# Mutating a nanobody against a DUF5615 domain-containing protein

The target is a DUF5615 domain-containing protein from a Thermoproteota archaeon.

Target sequence: MKVLTVGDLGIRGADDEEVLEAAAGLRVPLLSLDVKDFSRLHVSWLNGRMAHFGIILVSTKSLRILGPGGVAARVVEVLGWYRGQTGWVHYV

Starting nanobody, numbered sequentially along its chain: QVQLVESGGGLVQAGGSLRLSCAASGSISDFGILGWYRQAPGKQRELVAAIILEDDTFYADSVKGRFTLSRDNAKNTVYLQMNSLKPEDTAVYYCNVMGSGPYWGQGTQVTVSS

In silico complex, binder last:
């Protein structure tokens, strides 16, 4: 089970489209706290008929409530729900 | 989890209007992307219109100026007002909230005759 985070690939500081392109090139979902920008980017890609392999968006509120372990457990569950699908977004 | 049910489709003459409804079983006020999609026979499903993060809206070029999104948070319902309908708008229309799961509903058929 693989999920890309911005920090995992040493691409911190890259713009959000570069990050999503990297995740798509690796054929893995993207996990991010930047809920607003990736929501908008997803719609832009959908309109342009470009595909990615999933985006999981975690609010900072959810991270505070669930903690890193709780978020990780939720991510595993979400990846199971969307197994084999492309172009989805899920909010935690 | 939110479940969504589409209604309001039908047969209408070109130039006419229809209003589609998307009723939710839970709160829609906190979701990121509320969208209407359509699929014509033999074509892939395409995005028609969306509300992004409560207030940004998107309209496909083919419907801009003719279709209007709105929502009623008290009723947990999203509406798509379709005016100046054309035969090429004929399709099954689906609503979806991103993050509601991997399922699509049955949709509502819109047929626009010449």
């Amino acid at each position: 089970m693989k999920v890309l985070t911005v920090g995992d690939l040493g691409i911190r500081g890259a713009d959000d489209e570069e990050v999503l392109e990297a995740a798509a090139g690796l054929r893995v979902p993207l996990l991010s706290l930047d809920v607003k920008d990736f929501s908008r980017l997803h719609v832009s890609w959908l309109n342009g008929r470009m595909a990615h392999f999933g985006i999981i968006l975690v609010s900072t509120k959810s991270l505070r409530i669930l903690g890193p372990g709780g978020v990780a457990a939720r991510v595993v569950e979400v990846l199971g729900w969307y197994r084999g699908q492309t172009g989805w977004v899920h909010y935690v | 989890q939110v479940q969504l049910v589409e209604s309001g489709g039908g047969l209408v003459q070109a130039g006419g209007s229809l209003r589609l409804s998307c009723a939710a079983s839970g709160s829609i006020s906190d979701f990121g992307i509320l969208g209407w999609y359509r699929q014509a026979p033999g074509k892939q499903r395409e995005l028609v219109a969306a509300i992004i993060l409560e207030d940004d809206t998107f309209y496909a070029d083919s419907v801009k100026g003719r279709f209007t999104l709105s929502r009623d948070n008290a009723k947990n319902t999203v509406y798509l007002q379709m005016n100046s309908l054309k035969p090429e708008d004929t399709a099954v229309y689906y609503c979806n909230v991103m993050g509601s799961g991997p399922y699509w509903g049955q949709g509502t058929q819109v047929t626009v005759s010449s």

Every structure and binding outcome here is a computed prediction, not a measurement.

## D56G

Q: How should the D56G variant rank against the starting design in predicted binding?

A: Below it. The binder's D56, in CDR2, lies against target R40 and forms a salt bridge with it. With glycine there, no reliable binding pose emerges. Losing the charge pair is a likely cause, though glycine may also loosen the loop. The starting sequence remains the working design.

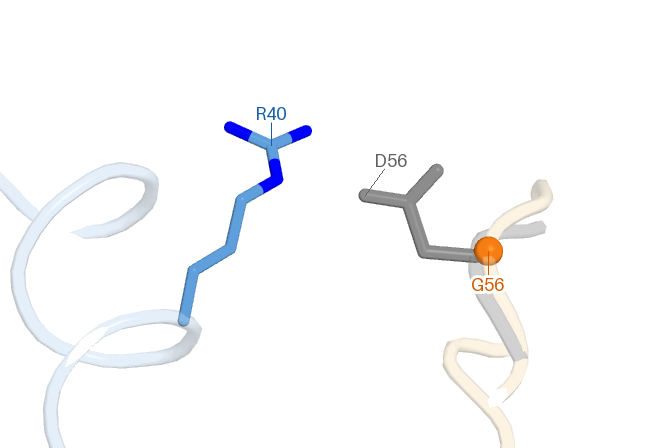
D56G beside target R40, with the variant laid onto the earlier pose, the old side chain gray, the new residue orange and the target blue. Only one of the repeated predictions is pictured each time, with dashes for its possible hydrogen bonds; the description keeps to bonds found in a majority of the models.

## I52E

Q: Can you tell what I52E, in CDR2, does to predicted affinity?

A: It leaves it about unchanged. The binder's I52 rests on target S39, R40 and V43. Glutamate keeps the last two and adds a salt bridge to R40, but the pose shifts.

Binder E54 now meets target R40, binder F58 reaches target L46, and binder T57 makes a backbone hydrogen bond to target N47. Meanwhile, binder Y37 leaves target L46, and binder L53 leaves target K36 and S39. The gains and losses seem to cancel, and I52 stays.

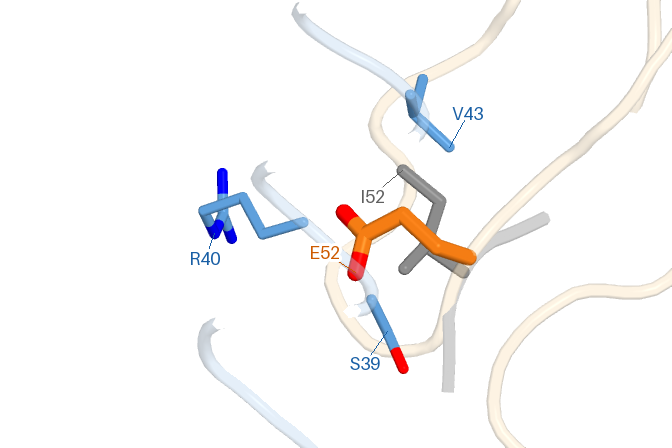
I52E with target S39, R40 and V43.

## I33E

Q: Is the I33E variant a predicted improvement over the working design?

A: No, it is a step backward. The binder's I33, in CDR1, sits against S39, H42 and V43 on a helical stretch of the target. The glutamate variant cannot be placed with confidence, perhaps because burying a charge beside V43 is costly.

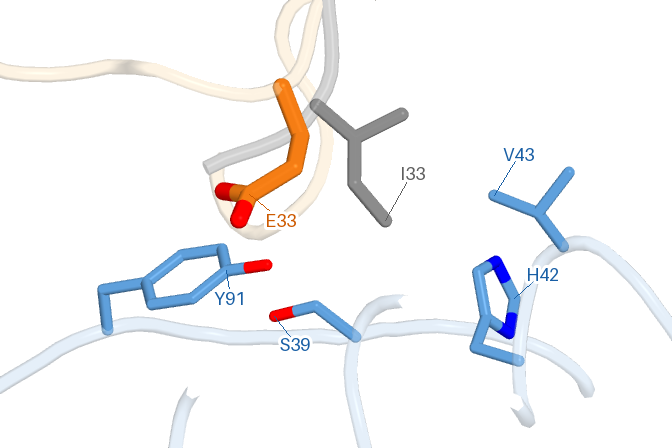
I33E laid onto the earlier pose, with target S39, H42, V43 and Y91.

## G101S

Q: What does G101S, in CDR3, do to the binder's modelled affinity?

A: Nothing meaningful. The binder's G101 only grazes target Y82, and serine finds no lasting contact. Binder M98 picks up packing against target L46, with no evident net benefit, so the mutation is not kept.

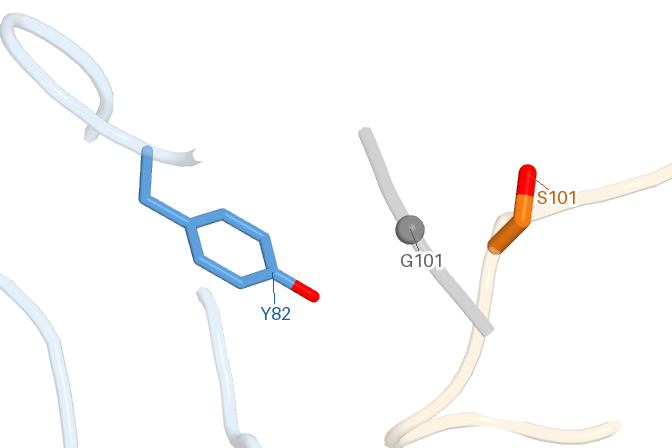
G101S with target Y82.

## I33W

Q: Where should the I33W variant rank against the working design in predicted binding?

A: Below it. Tryptophan is hydrophobic like isoleucine, yet the variant has no dependable pose. Its broad ring may not fit where isoleucine meets target S39, H42 and V43, which suggests that shape matters here as well as nonpolar character.

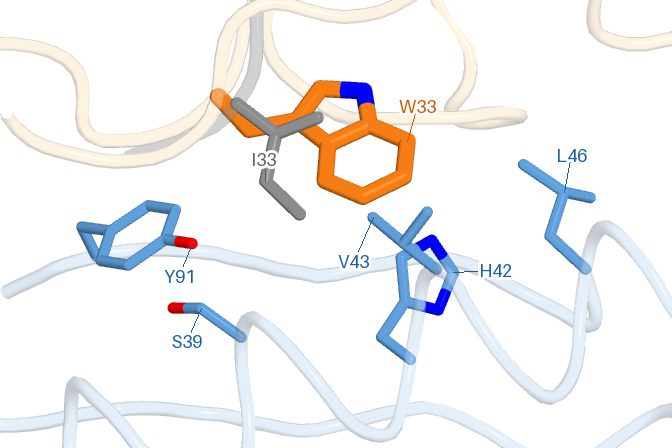
I33W laid onto the earlier pose, with target S39, H42, V43, L46 and Y91.

## I33A

Q: Can you say what I33A does to computed affinity?

A: It lowers it, and the binding pose is again uncertain. Alanine is probably too short to replace isoleucine's packing against target S39, H42 and V43. With charged, larger and smaller replacements all faring worse, the binder's I33 looks closely fitted to its site.

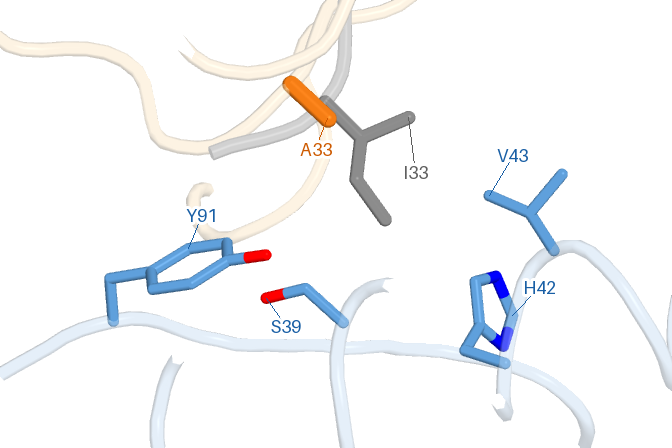
I33A laid onto the earlier pose, with target S39, H42, V43 and Y91.

## L53D, M98Y and G101L

Q: Are L53D, M98Y and G101L together expected to improve binding?

A: No, they set it back. In the working design, L53 of CDR2 covers target V35, K36 and S39, while in CDR3, M98 leans on target V89 and G101 brushes target Y82. The variant yields no trustworthy complex, and this comparison cannot divide the blame among its mutations.

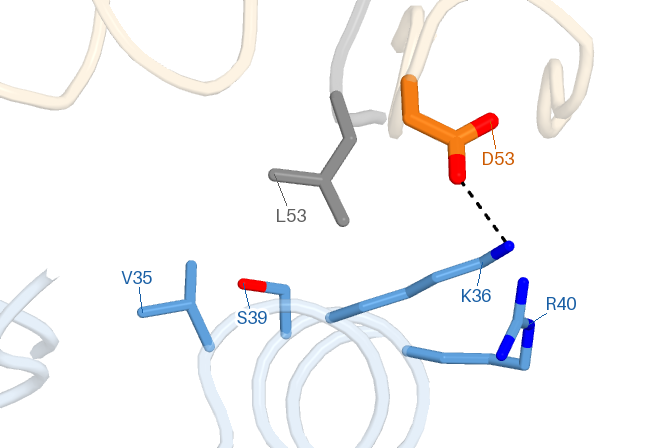
L53D in the combined variant, with target V35, K36, S39 and R40.

## L53D

Q: What does L53D alone do to predicted affinity?

A: It lowers it. Aspartate might seem a good partner for target K36, but no convincing pose results. Leucine's nonpolar contact with target V35 and its neighbors probably matters more than a possible charge pair. L53D is harmful by itself, while the separate effects of M98Y and G101L remain unknown.

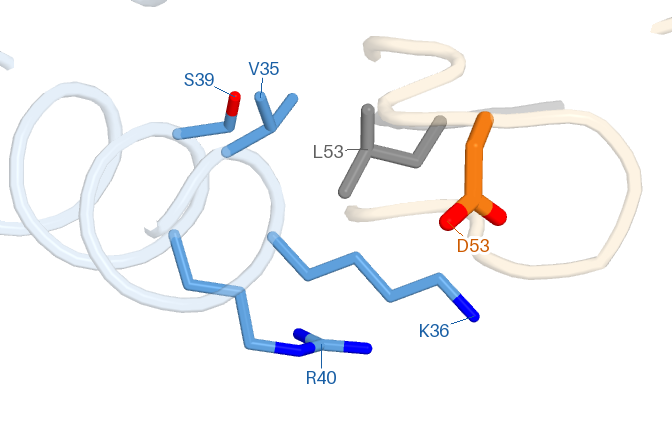
L53D with target V35, K36, S39 and R40.

## G32R, I33L and F58N

Q: How should a variant with G32R, I33L and F58N rank in modelled binding?

A: Below the working design. Beforehand, binder G32 in CDR1 skims target Y91, binder I33 meets target S39, H42 and V43, and binder F58 in CDR2 lies on target V43 and N47. Afterward, the binder has no clear placement. Altering the packing around V43 could explain this, but so could the bulky new arginine.

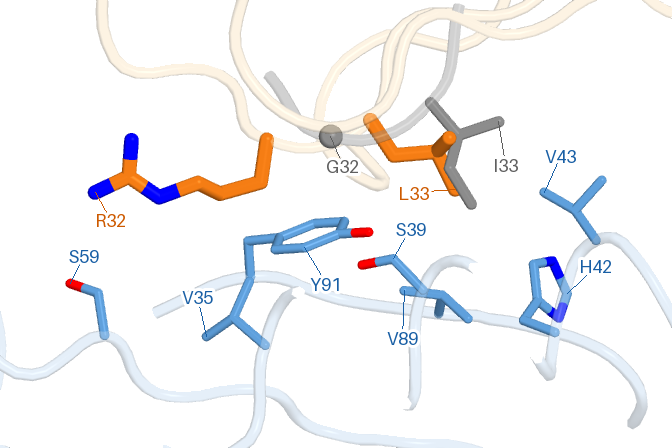
I33L and G32R with target V35, S39, H42, V43, S59, V89 and Y91.

## G99S

Q: Can you tell what G99S, in CDR3, does to expected affinity?

A: It leaves it much the same. The binder's G99 lightly touches target Y82 and the strand residues V89, H90 and Y91. Serine retains only a faint contact with H90, while binder P102 settles against target Y82. The exchange appears neutral, and the working design is still the starting sequence.

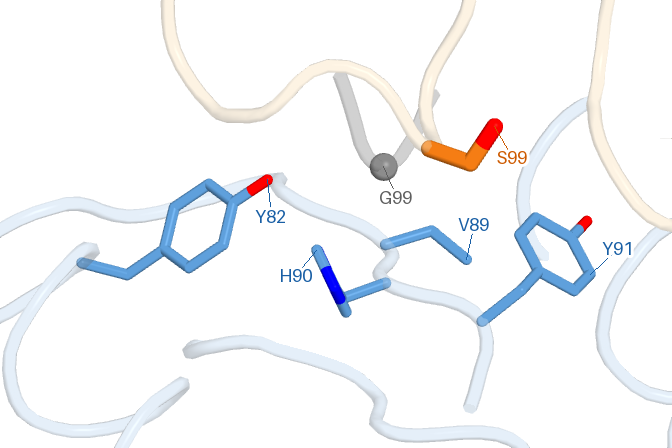
G99S with target Y82, V89, H90 and Y91.

## S100N

Q: Is S100N, also in CDR3, an improvement in predicted binding?

A: Yes, it is. Neither serine nor asparagine holds a steady contact with the target, but the neighboring binder residue G101 gains a backbone hydrogen bond to target Y82. Asparagine may act indirectly, favoring a loop shape that presents the backbone to the target. S100N joins the working design.

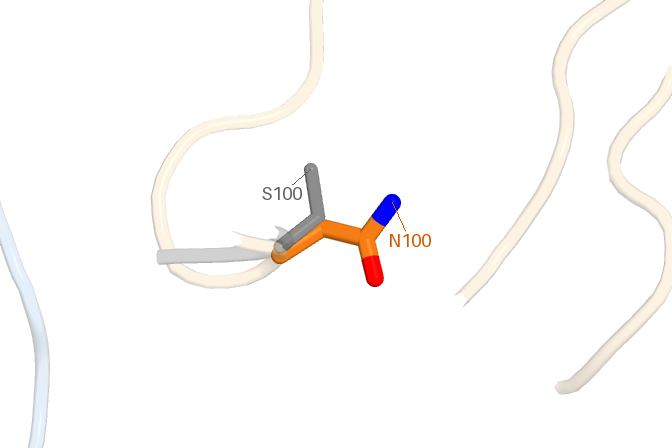
S100N, with no target residue near enough to be drawn.

## G32N

Q: What does G32N, in CDR1, do to the binder's computed affinity?

A: It raises it. Glycine and asparagine both make only glancing contact with target Y91, so the contacts do not explain the gain. Replacing a flexible glycine might steady the loop. The working design now carries G32N and S100N.

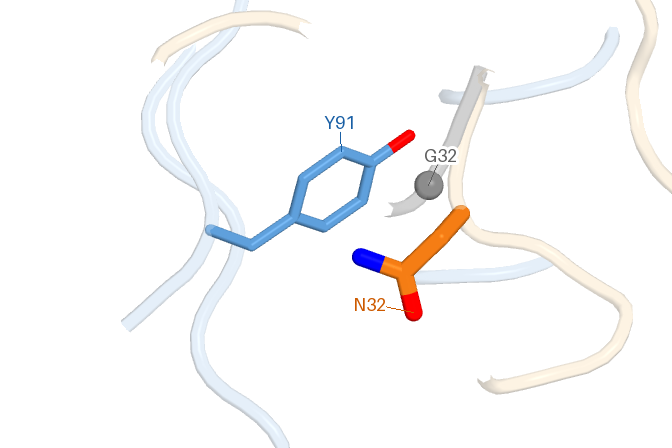
G32N with target Y91.

## M98E

Q: How should the M98E variant rank against this working design in predicted binding?

A: Below it. In the current model, the binder's M98 rests against target H42. Glutamate keeps that contact and adds a hydrogen bond to the same histidine, so the contacts alone do not account for the loss. In these surroundings, the bond may not repay the cost of drawing a charge out of water. The variant is set aside.

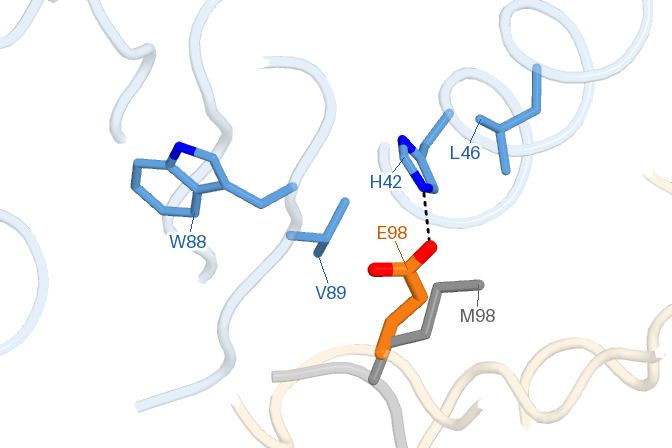
M98E with target H42, L46, W88 and V89.

## F58R

Q: Can you say what F58R does to modelled affinity?

A: It lowers it sharply. The binder's F58 lays its ring against target V43 and N47. Arginine keeps V43 and hydrogen-bonds to target S44, but gives up N47 and brings a positive charge close to target R40. The backbone hydrogen bond between binder G99 and target H90 also disappears. Repulsion and lost contacts plausibly outweigh the new bond.

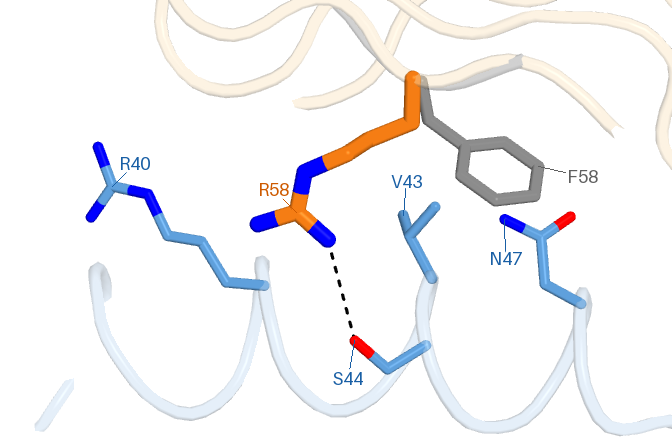
F58R with target R40, V43, S44 and N47, the old binder laid onto the new pose.

## F31L, N32M and I33P

Q: Do F31L, N32M and I33P, all in CDR1, improve predicted binding?

A: No, they are a large step backward. In the working design, F31 grazes target V35 and Y91, N32 brushes that same tyrosine, and I33 presses on target S39 and V43. No credible pose is found for the variant. Proline restricts the backbone and could distort the loop, though its effect cannot be separated from the other mutations.

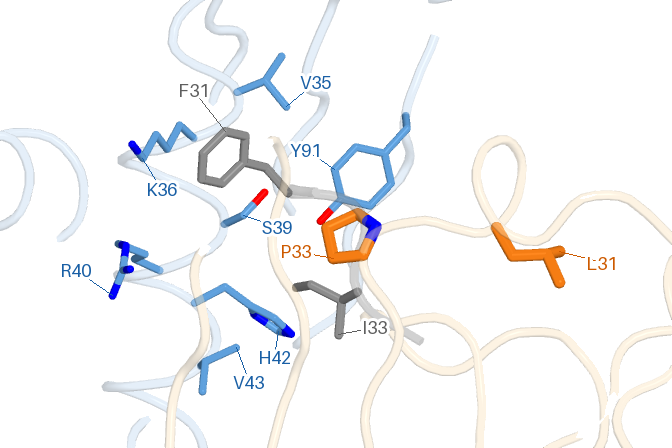
I33P and F31L with target V35, K36, S39, R40, H42, V43 and Y91.

## I52R

Q: What does I52R do to the binder's expected affinity?

A: It lowers it. Arginine preserves isoleucine's contacts with target S39 and R40 but loses V43, and new packing between binder P102 and target W81 does not compensate. Glutamate, tolerated here earlier, keeps V43 and complements R40. Arginine does neither, which may explain the difference.

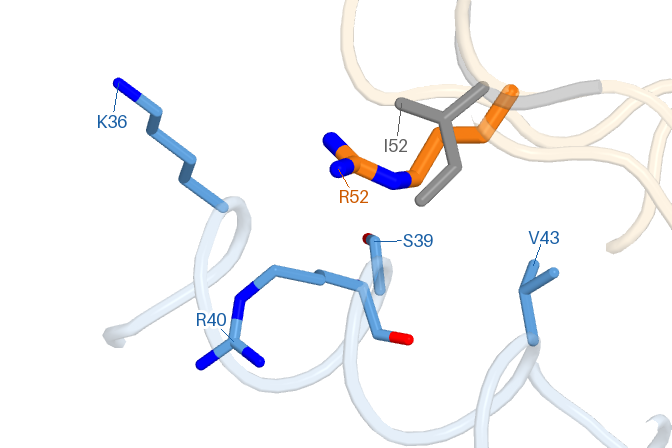
I52R with target K36, S39, R40 and V43.

## T57R

Q: Where should T57R, in CDR2, rank against the working design in computed binding?

A: Far below it. Neither threonine nor arginine has a stable target contact, and the only change is added packing of binder D56 against target R40. The contacts leave this drop unexplained. Extra positive charge in the loop facing R40 is one possibility, and an altered loop shape is another.

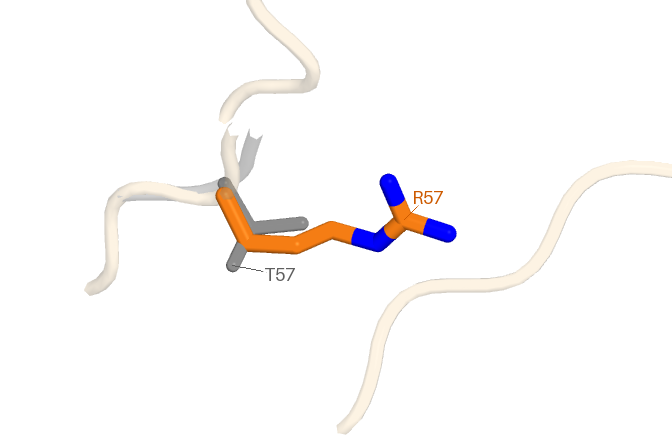
T57R, with the old binder laid onto the new pose and no target residue near enough to be drawn.

## F31H, L34M and M98E

Q: Can you tell what F31H, L34M and M98E together do to predicted affinity?

A: They raise it greatly. The binder's H31 packs against target Y91, which phenylalanine only grazes. Binder position 34, in CDR1, has no steady target contact before or after. Binder E98 hydrogen-bonds to target H42 and lies against both H42 and V89, whereas methionine meets only H42. Binder I33 loses its contact with target S39.

Since M98E alone is unfavorable in the same working design, the gain requires F31H, L34M or both. They may help seat the glutamate, or simply outweigh its cost. All three mutations are carried forward.

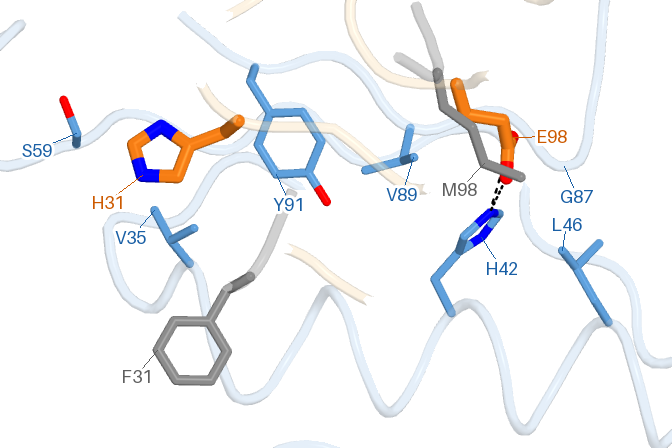
M98E and F31H with target V35, H42, L46, S59, G87, V89 and Y91.

## N32Q, I33L and D56T

Q: Is a variant with N32Q, I33L and D56T a predicted improvement over the new working design?

A: No, it is a major setback. Before the change, binder N32 skims target Y91, binder I33 rests on target V43, and binder D56 forms its salt bridge with target R40. The variant cannot be reliably positioned. Threonine lacks the charge for that bridge, and leucine branches differently from isoleucine, but no single mutation can be assigned the loss. None is kept.

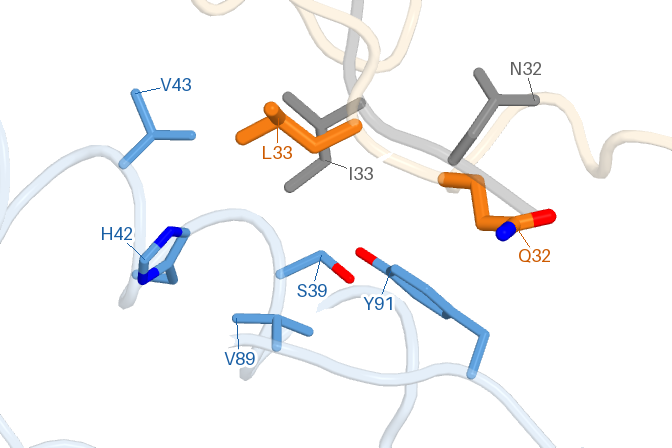
I33L and N32Q with target S39, H42, V43, V89 and Y91.

## The resulting design

The best design overall carries F31H, G32N, L34M, M98E and S100N. Its interface is modelled with confidence, and it is predicted to bind far better than the starting nanobody.

Final sequence: QVQLVESGGGLVQAGGSLRLSCAASGSISDHNIMGWYRQAPGKQRELVAAIILEDDTFYADSVKGRFTLSRDNAKNTVYLQMNSLKPEDTAVYYCNVEGNGPYWGQGTQVTVSS

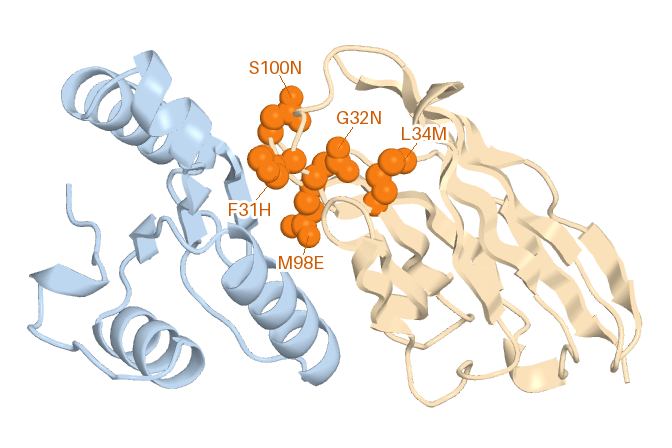
The whole final complex, with the target pale blue, the binder pale orange and the side chains that differ from the start as orange spheres.

## What this target wants from a binder

The predictions favor well-fitted hydrophobic side chains against the target's helical surface. Binder I33, I52 and F58 gather around target V43, while binder L53 covers target V35, K36, S39 and Y91. Beside this patch, they favor an acidic residue at binder position 56 to pair with target R40. Position 52 also tolerates glutamate, with a shifted pose.

Along the target's strand, the favored design places H31 against target Y91 and E98 against target V89, with E98 also hydrogen-bonding to target H42. That glutamate is favored only in the combination with F31H and L34M. Binder G99 makes backbone hydrogen bonds to target H90 and Y91, as binder G101 does to target Y82. Asparagines at binder positions 32 and 100 help, possibly by shaping their loops. From the framework, Q44 hydrogen-bonds to target R49 and L47 rests on target N47.

The predictions argue against arginine at binder positions 52, 57 and 58, aspartate at 53, and removing the acid at 56. They also favor leaving I33 alone, since every variant that replaces it, singly or in combination, is predicted to bind less well.